The target is the bacterial small ribosomal subunit protein bS16.

Target sequence: MAVKIRLKRMGSKRNPFYRIVVADSRSPRDGRSIEQIGTYNPVVNPVEVKIDEEKALDWMSKGAKPSDTVRNLFSNEGIMKKFHEQKNSK

Starting binder sequence: SEEEVDEMEERAVLRLMGLRKEAAQLGSPVARERRFQYLVEEFYEDLEIIDRLRAEARRRAAAAQ

Here is the predicted structure of the unmutated complex.
């Protein structure tokens, strides 16, 4: 069963701030998230990114699918590289 | 629907991320900061539209009770 990792806004339009959350793809509209694994502030320089790498890797190993935006964030942080290396450990 | 609006917001964030990468390649610190501020203001405008659409979606949901 597919679980997504996506952004959810915490802040307002003039002070946006995002949580990186794990949510069930079957019920994205019930407003529930399973777990918060990070935060992202895209409107500051330098950008503020905080990701619990262990949780991100664990959820993806269980089949969680990051959104395109979250995958880009994970790639920038080296998390996607680590995930692929772990998946290839035969 | 609120899901569609949430997807619009994620795409706006992704677009900003790409444009910021491009702005970081400008050779002048002043030019980088000016471009950054311009992109942030555009993003605020995107969020204004998104917030308006979200409020409308919530009103429709409430009216359907």
């Amino acid at each position: 069963m597919a679980v997504k990792i996506r952004l959810k806004r915490m802040g307002s339009k003039r002070n946006p701030f995002y949580r990186i959350v794990v949510a069930d793809s079957r019920s994205p509209r019930d407003g529930r998230s399973i777990e918060q694994i990070g935060t992202y502030n895209p409107v500051v320089n330098p950008v503020e990114v905080k990701i619990d790498e262990e949780k991100a890797l664990d959820w993806m190993s269980k089949g969680a699918k990051p959104s395109d935006t979250v995958r880009n964030l994970f790639s920038n942080e080296g998390i996607m590289k680590k995930f692929h290396e772990q998946k290839n450990s035969k | 629907s609120e899901e569609e609006v949430d997807e619009m917001e994620e795409r706006a964030v992704l677009r900003l991320m790409g444009l910021r990468k491009e702005a970081a390649q400008l050779g002048s610190p002043v030019a980088r900061e000016r471009r950054f501020q311009y992109l942030v203001e555009e993003f605020y405008e995107d969020l204004e539209i998104i917030d308006r659409l979200r409020a409308e979606a919530r009103r429709r949901a409430a009216a359907a009770q």

Every structure and outcome here is a computed prediction, and none is a laboratory measurement.

The first trial, p.Val40Ile, alters a residue in the binder's second helix that rests against target Val43. When it comes to this change, predicted binding stays about where it was. Isoleucine keeps the same contact, so its extra carbon seems to add little. The starting design remains the baseline.

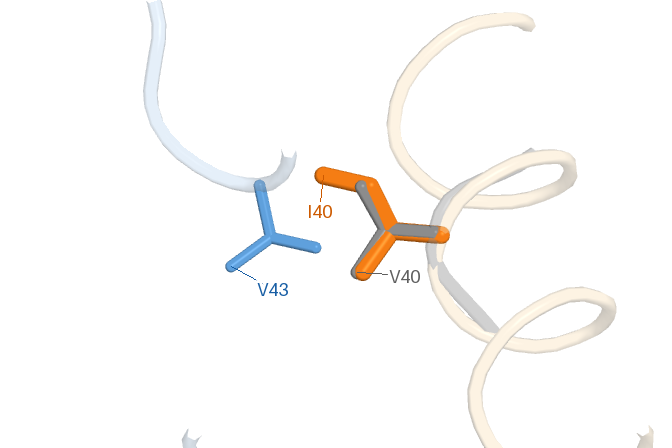
The change p.Val40Ile beside target Val43, with the old side chain gray, the new one orange and target residues blue. Throughout, dashed lines are the polar contacts of just the one model drawn; the text goes by what most predictions agree on, which may be fewer bonds.

Further along that helix, p.Leu47Gly removes a side chain lying against target Lys13 and Pro16. Applied to this binder, it is predicted to be detrimental. Glycine only grazes target Arg9. Lost hydrophobic packing is the likely cost, perhaps compounded by glycine's tendency to loosen helices, and leucine stays.

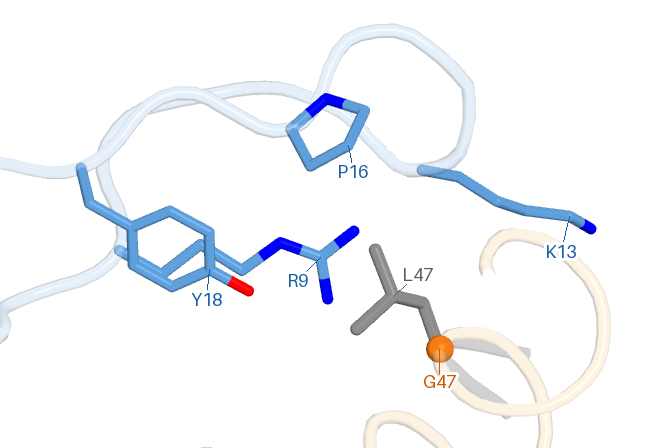
The change p.Leu47Gly with target Arg9, Lys13, Pro16 and Tyr18.

In the first helix, p.Val13Ser replaces a residue nestled among target Leu7, Tyr18, Tyr40 and Thr69. With this change, affinity will probably decrease. Serine hardly reaches Tyr18 and Thr69, and neighboring contacts rearrange. A small polar group appears to fill this largely hydrophobic site poorly, so valine stays.

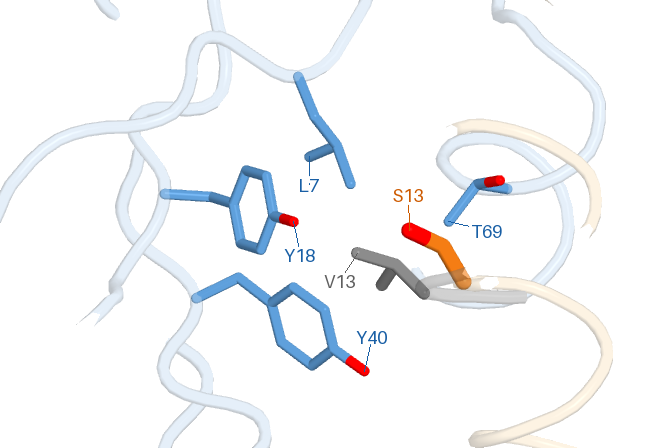
The change p.Val13Ser with target Leu7, Tyr18, Tyr40 and Thr69.

The change p.Lys21Glu reverses the charge of a first-helix residue that hydrogen-bonds to target Asn76. Here, modelled binding holds roughly steady. Glutamate finds no lasting partner, suggesting that the bond contributes little. The baseline stands.

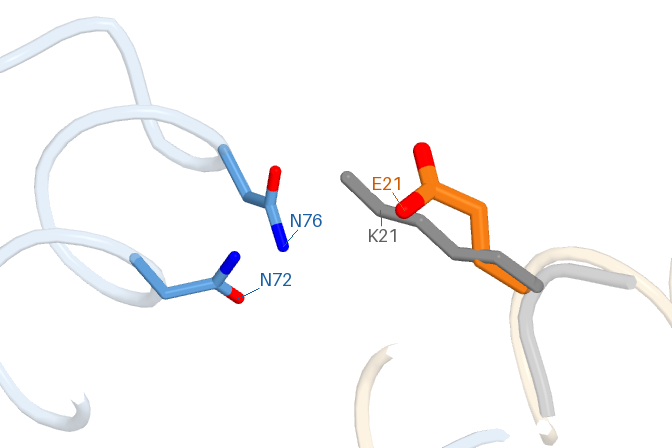
The change p.Lys21Glu with target Asn72 and Asn76.

Another reversal, p.Arg54Glu, affects a second-helix residue whose positive charge lies near that of target Arg9. It is predicted to be neutral for binding. Glutamate removes the like-charge pairing and forms a salt bridge with target Arg29, but binder Glu2 now approaches the similarly charged target Asp30. These effects may be small or may cancel, and the change is not kept.

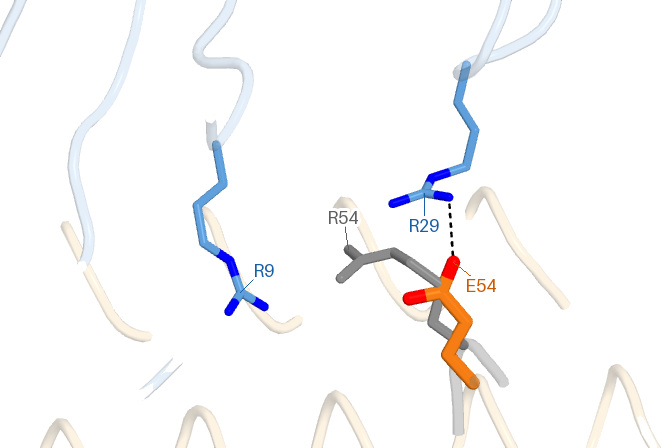
The change p.Arg54Glu with target Arg9 and Arg29.

The next trial combines p.Glu9Met, p.Leu14Gly and p.Glu41Gln. In the first helix, Glu9 packs against target Arg9 and Tyr18, forming a salt bridge with the former and a hydrogen bond with the latter, while Leu14 covers target Thr69 and Asn72. Glu41, in the second helix, has no stable contact.

With these changes, affinity is expected to fall. Methionine retains only the packing against Tyr18, glycine scarcely meets Thr69, and glutamine remains unengaged. Lost polar bonds and lost packing are both plausible causes, but the trial cannot separate them. All three changes are dropped.

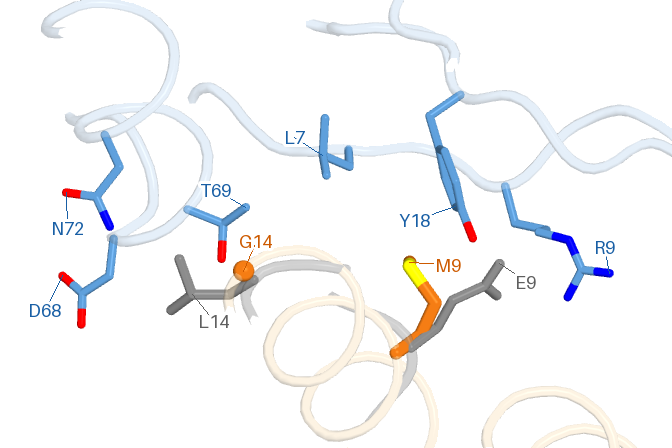
The changes p.Glu9Met and p.Leu14Gly with target Leu7, Arg9, Tyr18, Asp68, Thr69 and Asn72.

The change p.Glu41His tests that unengaged binder position alone. Predicted binding stays much the same. Histidine also makes no stable contact, which probably explains the tolerance, and the baseline keeps glutamate.

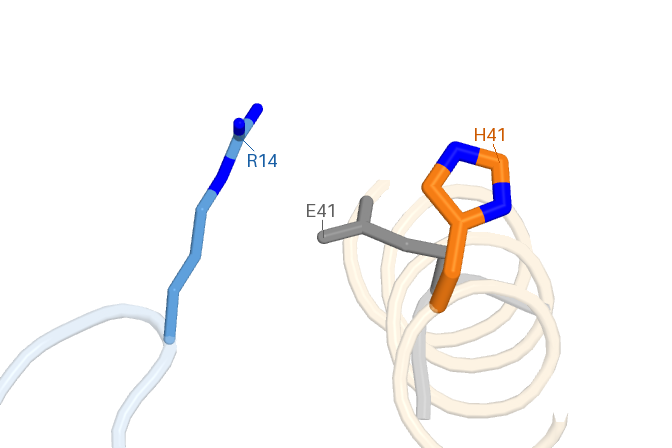
The change p.Glu41His near target Arg14.

With p.Arg54Asp, a short acidic residue replaces the binder arginine near target Arg9. This is predicted to be neutral. Aspartate has no steady partner. Since neither acidic replacement helps, the like-charge pairing is probably a minor burden, and arginine stays.

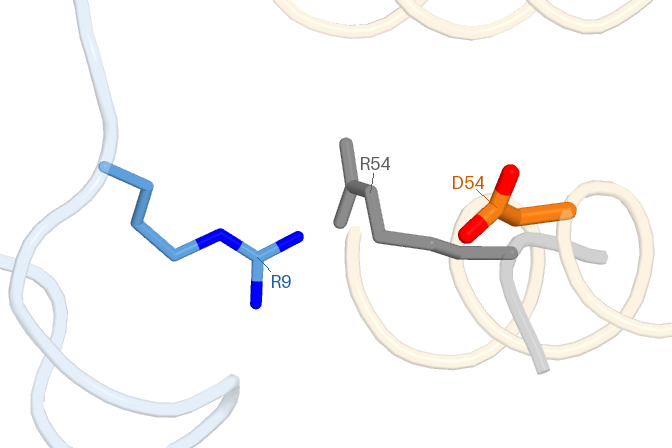
The change p.Arg54Asp near target Arg9.

In the second helix, p.Tyr44Leu replaces an aromatic ring lying against target Arg14 and Pro16. With this change, affinity will probably increase. Leucine keeps both contacts. Elsewhere, binder Leu14 reaches target Asp68, binder Met17 reaches target Thr69, and binder Glu33 hydrogen-bonds to target Asn45, although binder Glu10 loses target Leu7. The smaller, helix-favoring side chain may let the binder settle more comfortably. This design becomes the baseline.

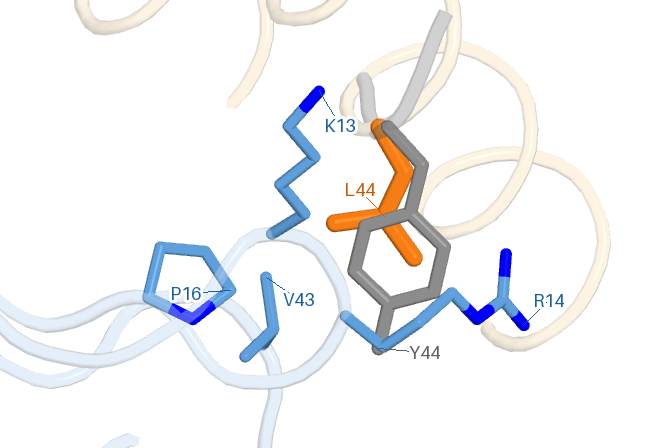
The change p.Tyr44Leu with target Lys13, Arg14, Pro16 and Val43.

The change p.Gly18Ser adds a side chain at a first-helix position with no steady target contact. Modelled binding is essentially unchanged. Serine also stays clear of the target, and although binder Arg20 gains a hydrogen bond to target Asn45, no advantage emerges. Glycine is retained.

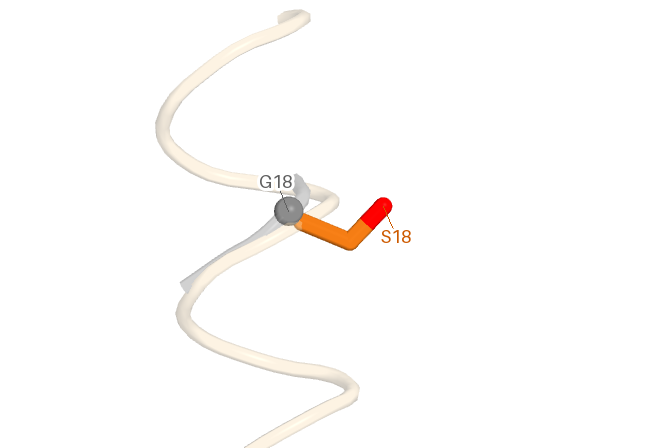
The change p.Gly18Ser, with no target residue close enough to draw.

The following trial joins p.Arg11Lys, p.Phe36Leu and p.Glu41Lys. Arg11, in the first helix, has no stable contact. In the second, Phe36 spans target Val43, Val44 and Asn45, and Glu41 forms a salt bridge with target Arg14 in the current baseline.

Applied together, these changes are predicted to harm binding. Lys11 merely brushes target Thr69, Leu36 holds only Asn45, and Lys41 loses the salt bridge. Reduced coverage of the valines or a positive charge near Arg14 could be responsible, though neither is isolated. The baseline stands.

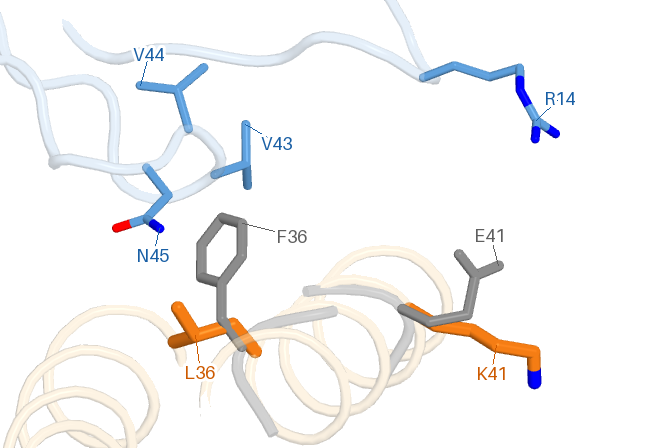
The changes p.Phe36Leu and p.Glu41Lys with target Arg14, Val43, Val44 and Asn45.

Another combination comprises p.Glu4Ile, p.Arg20Ala and p.Asp46Glu. Of these binder residues, only Arg20 in the first helix engages the target, hydrogen-bonding to the backbone of Pro42 and Val44. In the event of these changes, affinity is expected to rise.

None of the new side chains makes a lasting contact. Binder Glu10 regains target Leu7, while binder Leu14 and Met17 lose target Asp68 and Thr69, respectively. Alanine and glutamate suit helices well, which may help, but the contacts offer no clear explanation and no single change can take the credit. All three enter the baseline.

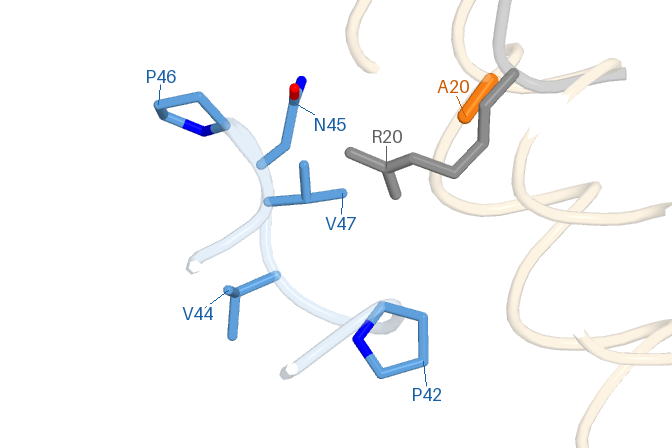
The change p.Arg20Ala with target Pro42, Val44, Asn45, Pro46 and Val47.

In the loop between the binder's helices, p.Leu26Ile alters a residue with no steady target contact. Predicted binding stays about level. Isoleucine is similarly hydrophobic and equally uninvolved, and the change is not adopted.

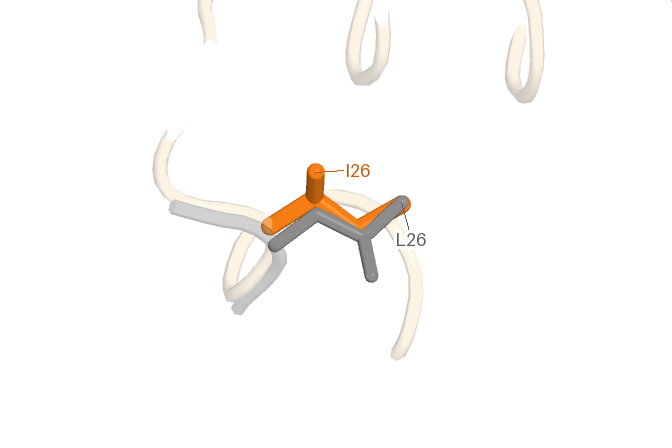
The change p.Leu26Ile, with no target residue close enough to draw.

The change p.Glu9Asn shortens and neutralizes a binder residue that now forms salt bridges with target Arg9 and Arg29, while packing against and hydrogen-bonding to target Tyr18. It is predicted to be severely detrimental. Asparagine makes no stable contact, and the binder adopts a different pose. Glutamate's charge and reach probably anchor the interface, consistent with the earlier loss in the combination containing uncharged methionine. Glu9 stays.

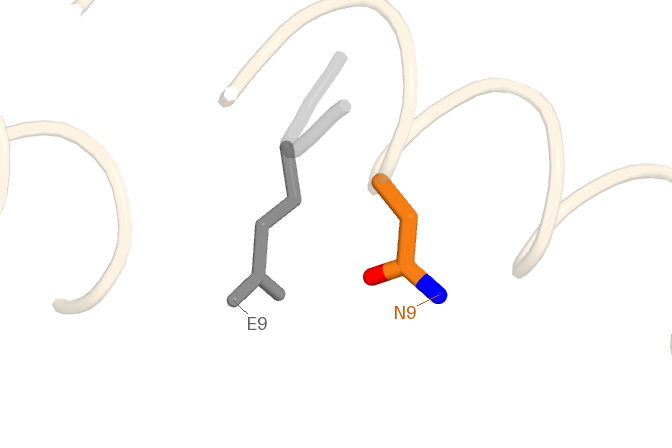
The change p.Glu9Asn, with the old binder laid onto the new pose and no target residue close enough to draw.

Next door, p.Glu10Ala trims a binder residue that packs against target Leu7 and Thr69 and hydrogen-bonds to Ser67, Thr69 and the Leu7 backbone. With this change, affinity will probably stay put. Alanine only skims Thr69, and binder Val13 loses target Leu7 and Tyr40, but binder Leu14 and Met17 recover Asp68 and Thr69. That packing may compensate, or the hydrogen bonds may be worth little more than bonds to water. The baseline is unchanged.

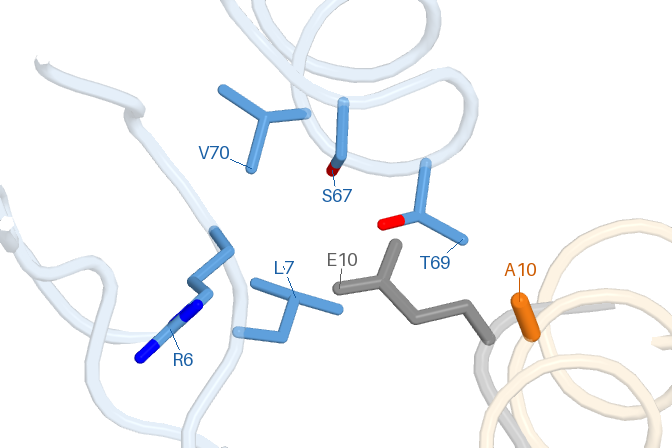
The change p.Glu10Ala with target Arg6, Leu7, Ser67, Thr69 and Val70.

A further trial combines p.Leu26Ile in the loop with p.Pro29Glu and p.Glu48Asp in the second helix. Of the original residues, only Glu48 meets the target, lightly touching Arg14. For this set, modelled binding remains about the same. Asp48 grazes target Lys13 instead, and the other two stay unengaged. These positions appear peripheral, and none of the changes is kept.

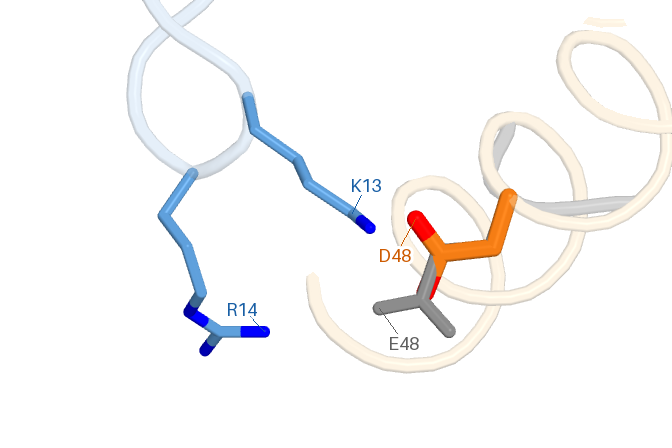
The change p.Glu48Asp with target Lys13 and Arg14.

Near the start of the first helix, p.Val5Pro replaces a residue with no stable target contact. It is predicted to be beneficial for binding. Proline makes no steady contact either, but binder Glu10 shifts from target Leu7 to the backbone of Asp68 and Thr69, and binder Leu14 regains Asp68. Proline can be accommodated near a helix's beginning and may adjust its placement, though the contacts do not establish the cause. The change is kept.

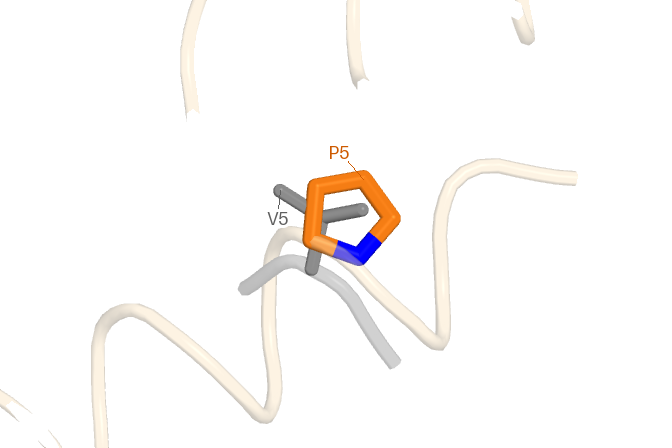
The change p.Val5Pro, with no target residue close enough to draw.

This design is the best overall, carrying p.Glu4Ile, p.Val5Pro, p.Arg20Ala, p.Tyr44Leu and p.Asp46Glu. Its predicted binding is far better than that of the starting design, and its interface is modelled with confidence.

Final binder sequence: SEEIPDEMEERAVLRLMGLAKEAAQLGSPVARERRFQYLVEEFLEELEIIDRLRAEARRRAAAAQ

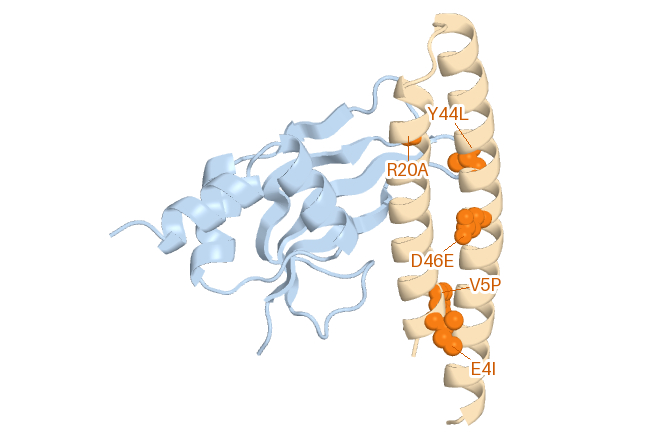
The final complex, with the target pale blue, the binder pale orange and the side chains that differ from the start as orange spheres.

Against bS16, the predictions favor two helices presenting an acidic anchor amid hydrophobic packing. Binder position 9 is best served by glutamate, reaching target Arg9 and Tyr18. Position 13 favors a nonpolar side chain against target Tyr18 and Thr69, and position 47 favors leucine's bulk against target Pro16. At position 44, leucine is preferred to tyrosine beside target Arg14 and Pro16.

With less direct evidence, the predictions support keeping binder Leu14 on target Thr69, Phe36 across target Val43 to Asn45, and Glu41 near target Arg14. Binder Leu16, Met17, Phe43 and Asp51 also form part of the modelled interface but are untested. Proline at position 5 is favored despite having no steady target contact.

The predictions argue against losing the charge and reach of binder Glu9, putting a small polar residue at position 13, or stripping the side chain from position 47. They give little reason to prize the polar contacts at binder positions 10, 20 and 21, or to reverse the charge at position 54.